The binder covers a patch of a bacterial PRC-barrel domain-containing protein where a short helix, neighbouring strands and loops present hydrophobic side chains alongside charged ones.

Target: MKMTFLKTIGLPIISEQAEGPVAFMKEVLINPETGAIMAISLVGSKKVISIADIRQWSMSGIRIVDETAIIDRSELIKLSEFSEEKERIFAKQVAKEDGRVLGIVHDFVVDTQVGQLTQLYVVKKAFFFFTVEKRIIDYREIVEILEDTVIVKNDLSGKKERIEEFFELRDKVKIMTPARYN

Starting binder, a 69-residue minibinder: MDIDDLTDEESRDALYEMYDKMAKQYRAEGYSDDTIFHKFFRAAVTLGFDIDRVEEVLVELMAEAEARR

The predicted pose of the binder on its target:
Amino acid sequence: MKMTFLKTIGLPIISEQAEGPVAFMKEVLINPETGAIMAISLVGSKKVISIADIRQWSMSGIRIVDETAIIDRSELIKLSEFSEEKERIFAKQVAKEDGRVLGIVHDFVVDTQVGQLTQLYVVKKAFFFFTVEKRIIDYREIVEILEDTVIVKNDLSGKKERIEEFFELRDKVKIMTPARYN
Amino acid sequence: MDIDDLTDEESRDALYEMYDKMAKQYRAEGYSDDTIFHKFFRAAVTLGFDIDRVEEVLVELMAEAEARR
Repeated sequence: MKMTFLKTIGLPIISEQAEGPVAFMKEVLINPETGAIMAISLVGSKKVISIADIRQWSMSGIRIVDETAIIDRSELIKLSEFSEEKERIFAKQVAKEDGRVLGIVHDFVVDTQVGQLTQLYVVKKAFFFFTVEKRIIDYREIVEILEDTVIVKNDLSGKKERIEEFFELRDKVKIMTPARYN
Repeated sequence: MDIDDLTDEESRDALYEMYDKMAKQYRAEGYSDDTIFHKFFRAAVTLGFDIDRVEEVLVELMAEAEARR
């Protein structure tokens, strides 16, 4: 199942051995060299859940068999190979190999069946308010993932999305906040 | 106002105000605290607040809710 990061952030972690959530998802931890999903991190905890221990990943929550799936980072050898900053994708700057800045990672897509980062949604704010360019960058266009920056190929094959479509998405986000409170 | 321009203190104040508004609305609609926490986290990060700052506020809010039980 393909899901965006922003659709999964804060989802409850549901143990099959308990009623109600035992934790909440914070971030998806990506292997910066392969794009593989290694684990998810948890709100208010330094522990993680390995991708291998996730039974179901849906809009209603993230299911695990029991709380033994919640482990120290040190129990996953792959996580020790990289700095924590390299594993986090959201909000990184995106730049081409020649140094031209394309924007920031506004969201990204993971395939939860394959366990793979598949796409970046990159947004660049323009001069004069929010004239915004949105790009979808396929994982194969990524050259390198650094602590604060994702480097992409100079020749991108992805398409730019229209500014109207981006503003519609922002309007949907406003509906999620209680803007009518006075 | 650009969220990137806020100081840490301004960001925390904005996040608490946002949560207060959201919690009042969603409690009136019958949502649980756990559901409200999830909706708040997603909305704040979508608007551009730093994940670690939102996490800090969320942990404080969860602790306050637990203390009221």

All structures and outcomes here are computed predictions, plausible but unmeasured. Each trial mutates the incumbent, the best binder so far.

## Trial 1

Binder F41 rests against target I9, G10, K26 and V43, T46 touches target L6, and E55 forms a salt bridge with target K26. Does predicted binding rise after F41->V, T46->P and E55->T?

Result: No, it falls sharply. No reliable bound arrangement emerges. Lost bulk, lost charge and a proline in helix 2 could each contribute.

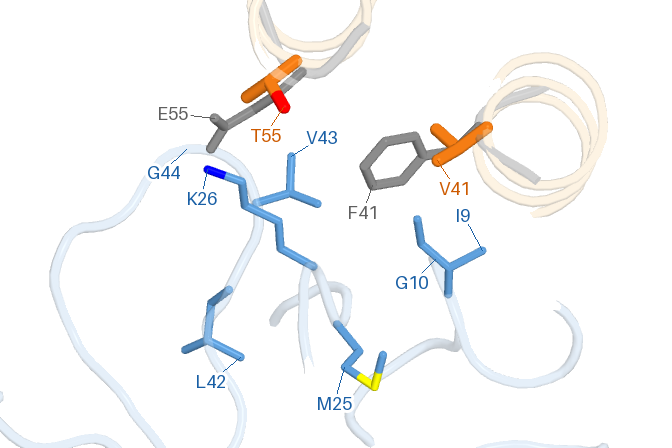
F41->V and E55->T overlaid on the incumbent's pose near target I9, K26 and V43, with old side chains gray, new ones orange and target residues blue. These views use one predicted model apiece and draw its polar contacts as dashes; the text follows the consensus of the predictions, so the two can differ.

## Trial 2

M18, in helix 1, grazes target P178. After M18->V, is binding modelled as more or less avid?

Result: Apparently neither. The binder shifts and valine makes no lasting contact, suggesting that the original touch matters little.

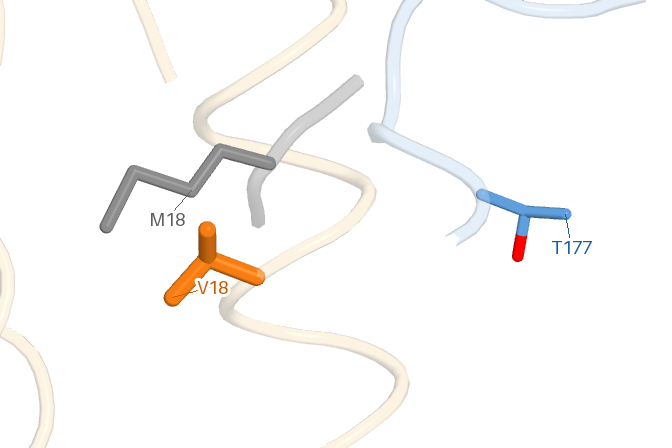
M18->V near target T177.

## Trial 3

K21 lies against target Y181, and F41 against the patch around target I9. Do K21->H and F41->Y raise, lower or preserve predicted binding?

Result: They lower it greatly, leaving the placement uncertain. Tyrosine's hydroxyl may suit this hydrophobic patch poorly, but the histidine could also be responsible.

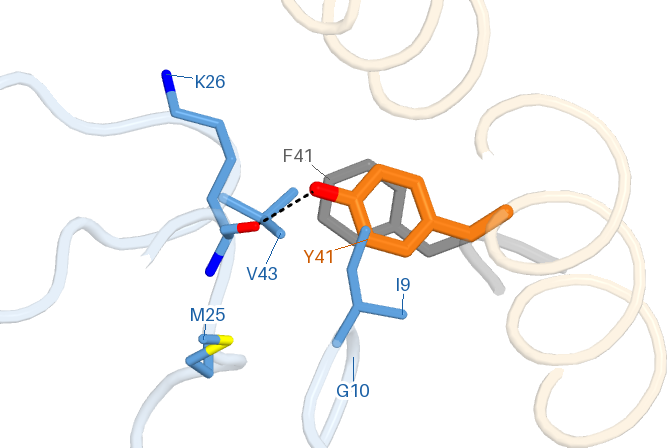
F41->Y near target I9, G10 and V43.

## Trial 4

K24, in helix 1, has no stable target partner. Does computed binding rise after K24->Y?

Result: No, it stays flat. Tyrosine finds no partner either. Binder E17, M22 and T46 gain contacts with target P178, M176 and L169, without evident benefit.

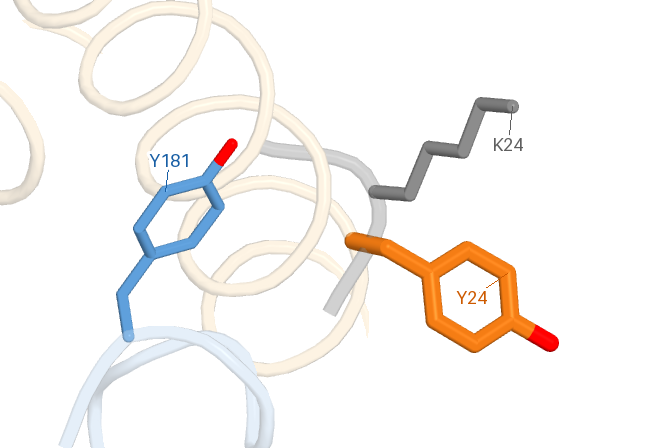
K24->Y near target Y181.

## Trial 5

M22 brushes target M176, while E55 pairs with target K26. After M22->L and E55->R, is binding modelled as more or less avid?

Result: Far less avid, it seems, with no dependable pose. Arginine facing lysine would turn attraction into repulsion, though the leucine's share is unknown.

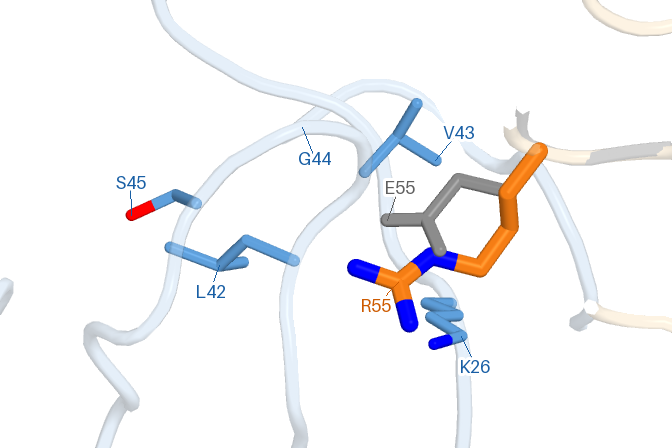
E55->R overlaid on the incumbent's pose near target K26, V43 and G44.

## Trial 6

T35 and F37, in helix 2, lack persistent target contacts. Do T35->A and F37->Y raise, lower or preserve predicted binding?

Result: They raise it, and both carry forward. Y37 now meets target F24, while binder R42 loses its packing against target I9. The aromatic contact may help, as may alanine's preference for helices.

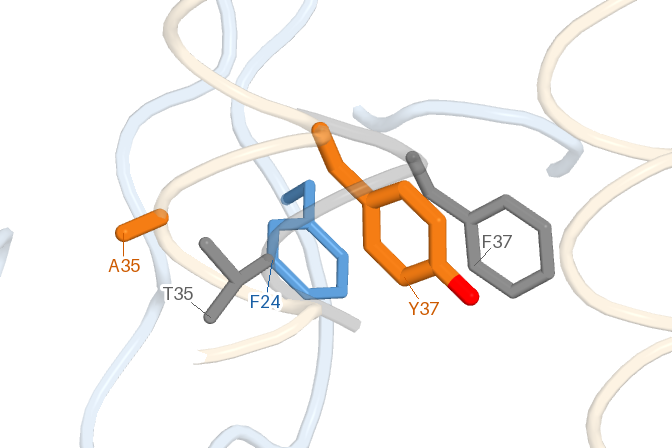
F37->Y and T35->A near target F24.

## Trial 7

D34 touches target P21 and F24, and E55 pairs with target K26. Does computed binding rise after D34->G and E55->L?

Result: No, it drops steeply, and the binder finds no convincing position. Glycine may loosen helix 2, and leucine cannot form the salt bridge.

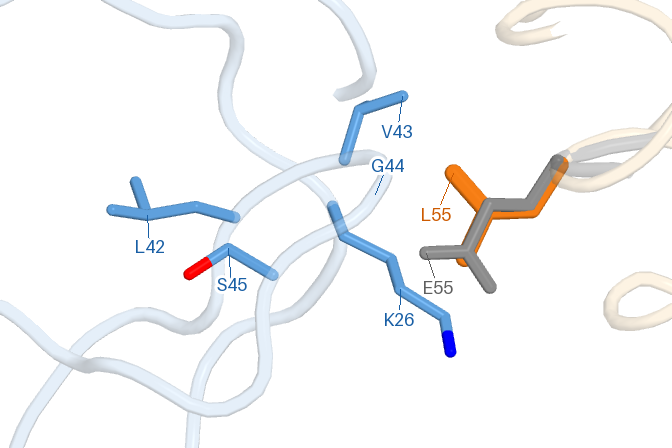
E55->L overlaid on the incumbent's pose near target K26, V43 and G44.

## Trial 8

I51, in helix 3, nestles among target F5, I9, K26, E27 and F90. After I51->E, is binding modelled as more or less avid?

Result: Much less avid. This mutation alone leaves no credible pose, probably because it pushes a charge into a largely hydrophobic pocket beside the target's acidic E27.

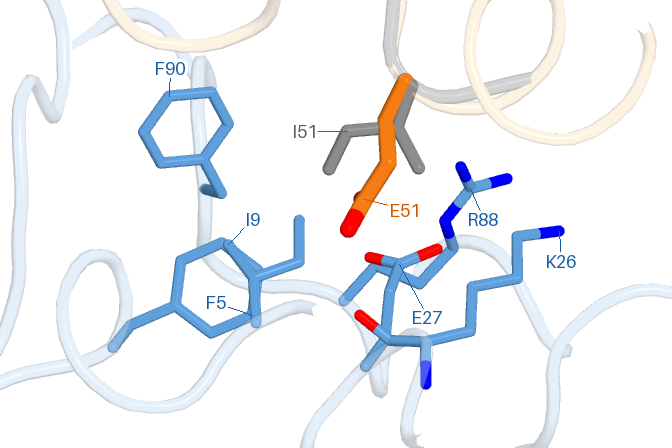
I51->E overlaid on the incumbent's pose near target F5, I9, E27 and F90.

## Trial 9

F41 and I51 flank target I9, while D52 forms salt bridges with target K26 and R88. Do F41->L, I51->V and D52->N raise, lower or preserve predicted binding?

Result: They lower it severely, with no well-defined complex. Two smaller side chains and a neutralized charge may together remove too much.

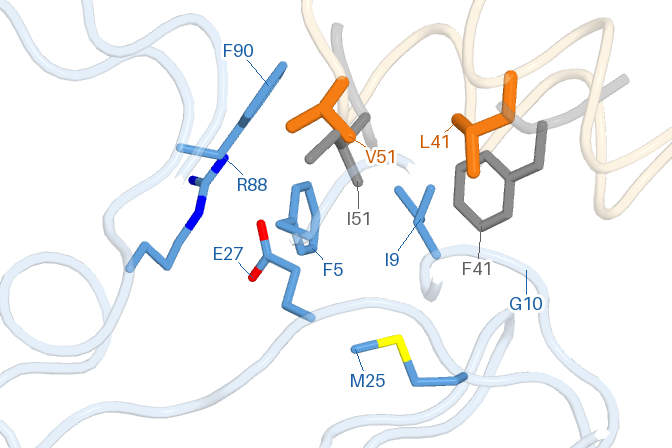
I51->V and F41->L near target F5, I9 and F90.

## Trial 10

F41 contacts target I9, G10, K26 and V43, and V45 contacts target L6, I9 and F90. Does computed binding rise after F41->M and V45->P?

Result: No, it falls, and the binder shifts. Methionine keeps all but K26, whereas proline keeps only F90. Binder D2 gains target F129, and L47 loses target V173. Proline may distort helix 2, though this pair cannot establish that.

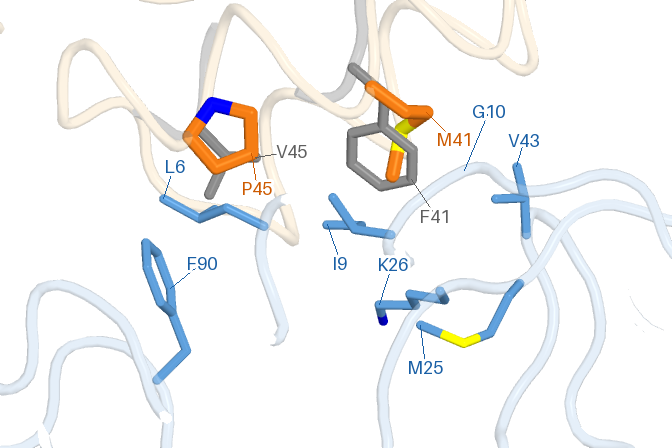
F41->M and V45->P near target L6, I9, V43 and F90.

## Trial 11

S32, in the loop before helix 2, makes no sustained target contact. After S32->P, is binding modelled as more or less avid?

Result: More avid, it seems, and this becomes the incumbent. Proline gains no partner, so contacts do not explain the improvement; it may stiffen the loop.

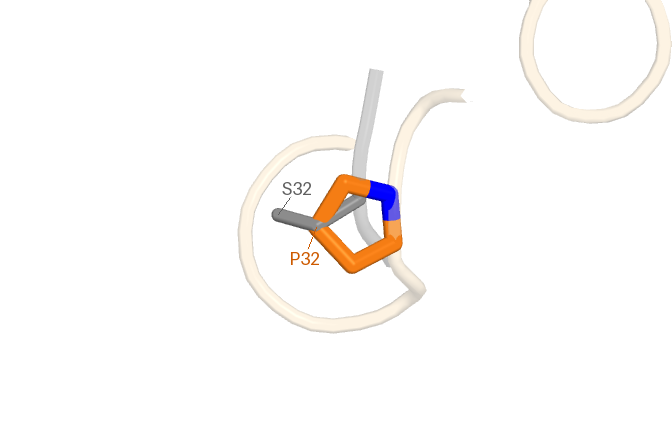
S32->P, with no target residue close enough to draw.

## Trial 12

Binder L6 skims target Y181, F41 lies against target I9, and R42 touches target L6 and K7, hydrogen-bonding to the former's backbone. Do L6->M, F41->Y and R42->K raise, lower or preserve predicted binding?

Result: They lower it drastically, and no trustworthy pose remains. Tyrosine at 41 is again suspect, but lysine may also miss arginine's hydrogen bond.

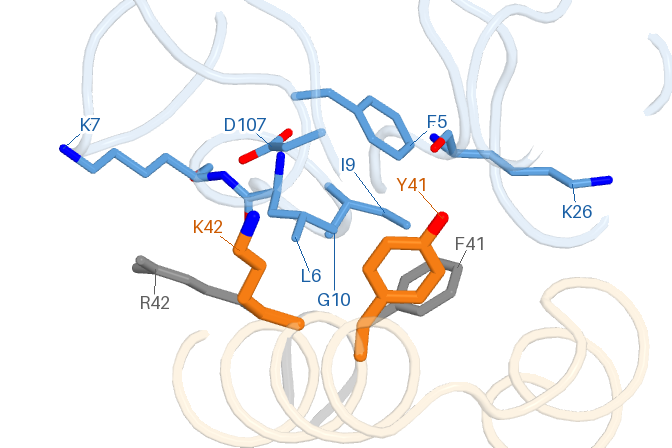
R42->K and F41->Y overlaid on the incumbent's pose near target L6, K7 and I9.

## Trial 13

Loop residue F49 has no regular target partner; E55 pairs with target K26 and hydrogen-bonds to the backbone of target G44. Does computed binding rise after F49->I and E55->Q?

Result: No, it falls a long way. Glutamine retains the packing and hydrogen bond but loses the salt bridge, suggesting that charge matters. Isoleucine makes no stable contact, though it could disturb the binder's fold.

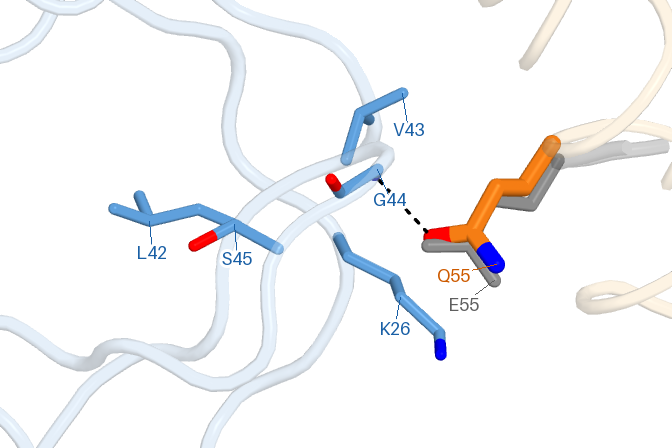
E55->Q near target K26, V43 and G44.

## Trial 14

D2 and E55 form salt bridges with target K125 and K26 respectively, and F41 covers target I9, G10, K26 and V43. After D2->N, F41->M and E55->D, is binding modelled as more or less avid?

Result: More avid, and all three are kept. N2 only grazes target K125 and F129, M41 holds I9, G10 and V43, and D55 preserves the salt bridge and backbone hydrogen bond. Flexible methionine and a shorter acid may fit well, but none of the three earns individual credit.

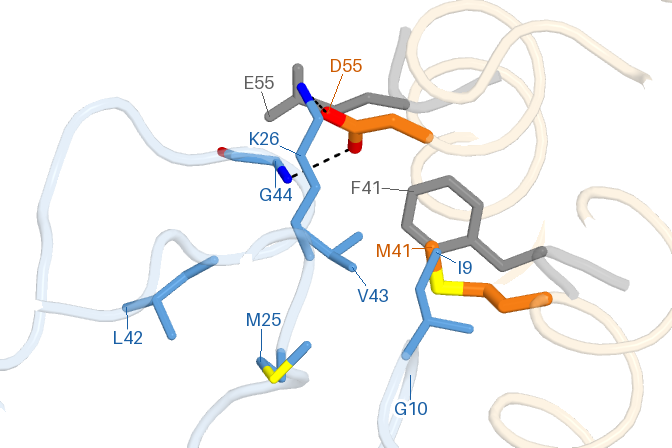
F41->M and E55->D near target I9, K26, V43 and G44.

## Trial 15

M18 now rests on target M176, while D13 and E56 lack firm partners. Do D13->A, M18->L and E56->D raise, lower or preserve predicted binding?

Result: They preserve it, and the incumbent stays. None of the new residues holds a contact, so touching M176 appears dispensable.

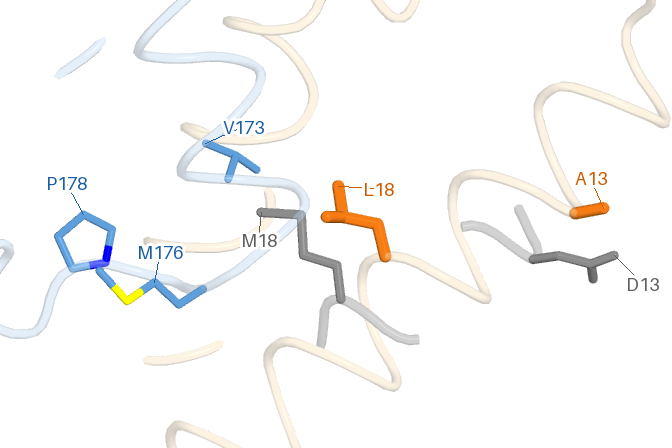
M18->L and D13->A near target V173, M176 and P178.

## Trial 16

A43 has no consistent target contact, and L47 leans on target L169 and V173. Does computed binding rise after A43->T and L47->R?

Result: No, it stays level. The binder shifts and neither new residue engages the target, suggesting that this hydrophobic contact is secondary.

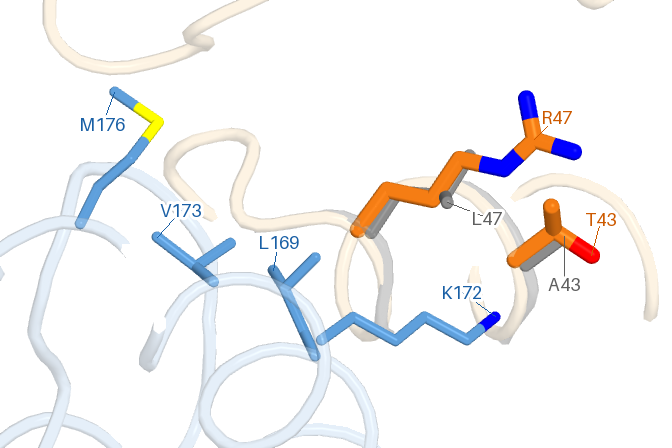
L47->R and A43->T near target L169, K172 and V173.

## What the target wants

The best design comes from trial 14 and is predicted to bind far better than the start, with a confidently modelled interface. It carries D2->N, S32->P, T35->A, F37->Y, F41->M and E55->D.

Final binder: MNIDDLTDEESRDALYEMYDKMAKQYRAEGYPDDAIYHKFMRAAVTLGFDIDRVDEVLVELMAEAEARR

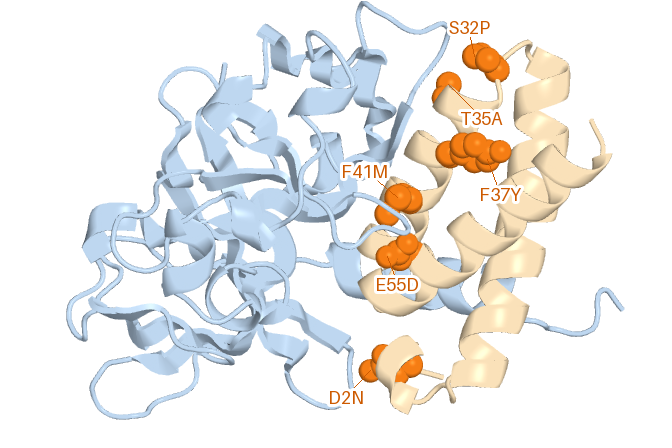
The final complex, target pale blue and binder pale orange, with side chains that differ from the start as orange spheres.

The predictions favor a hydrophobic centre on helices 2 and 3: isoleucine at 51 against target F5, I9 and F90, valine at 45 against target L6, I9 and F90, and methionine or phenylalanine at 41 against target I9, G10 and V43. Beside it, they favor acids, with position 55 pairing with target K26, and D52 with target K26 and R88. Binder H38 hydrogen-bonds to the target's backbone, although no trial tests it. Tyrosine at 37 against target F24, introduced together with alanine at 35, is also favored, as is proline in the loop at 32. Positions 18, 24 and 47 seem tolerant.

The clearest thing to avoid is an acid at 51. The predictions also disfavor losing the negative charge at 55, placing valine, leucine or tyrosine at 41, and putting proline at 45 or 46, though each of these appears only alongside other mutations.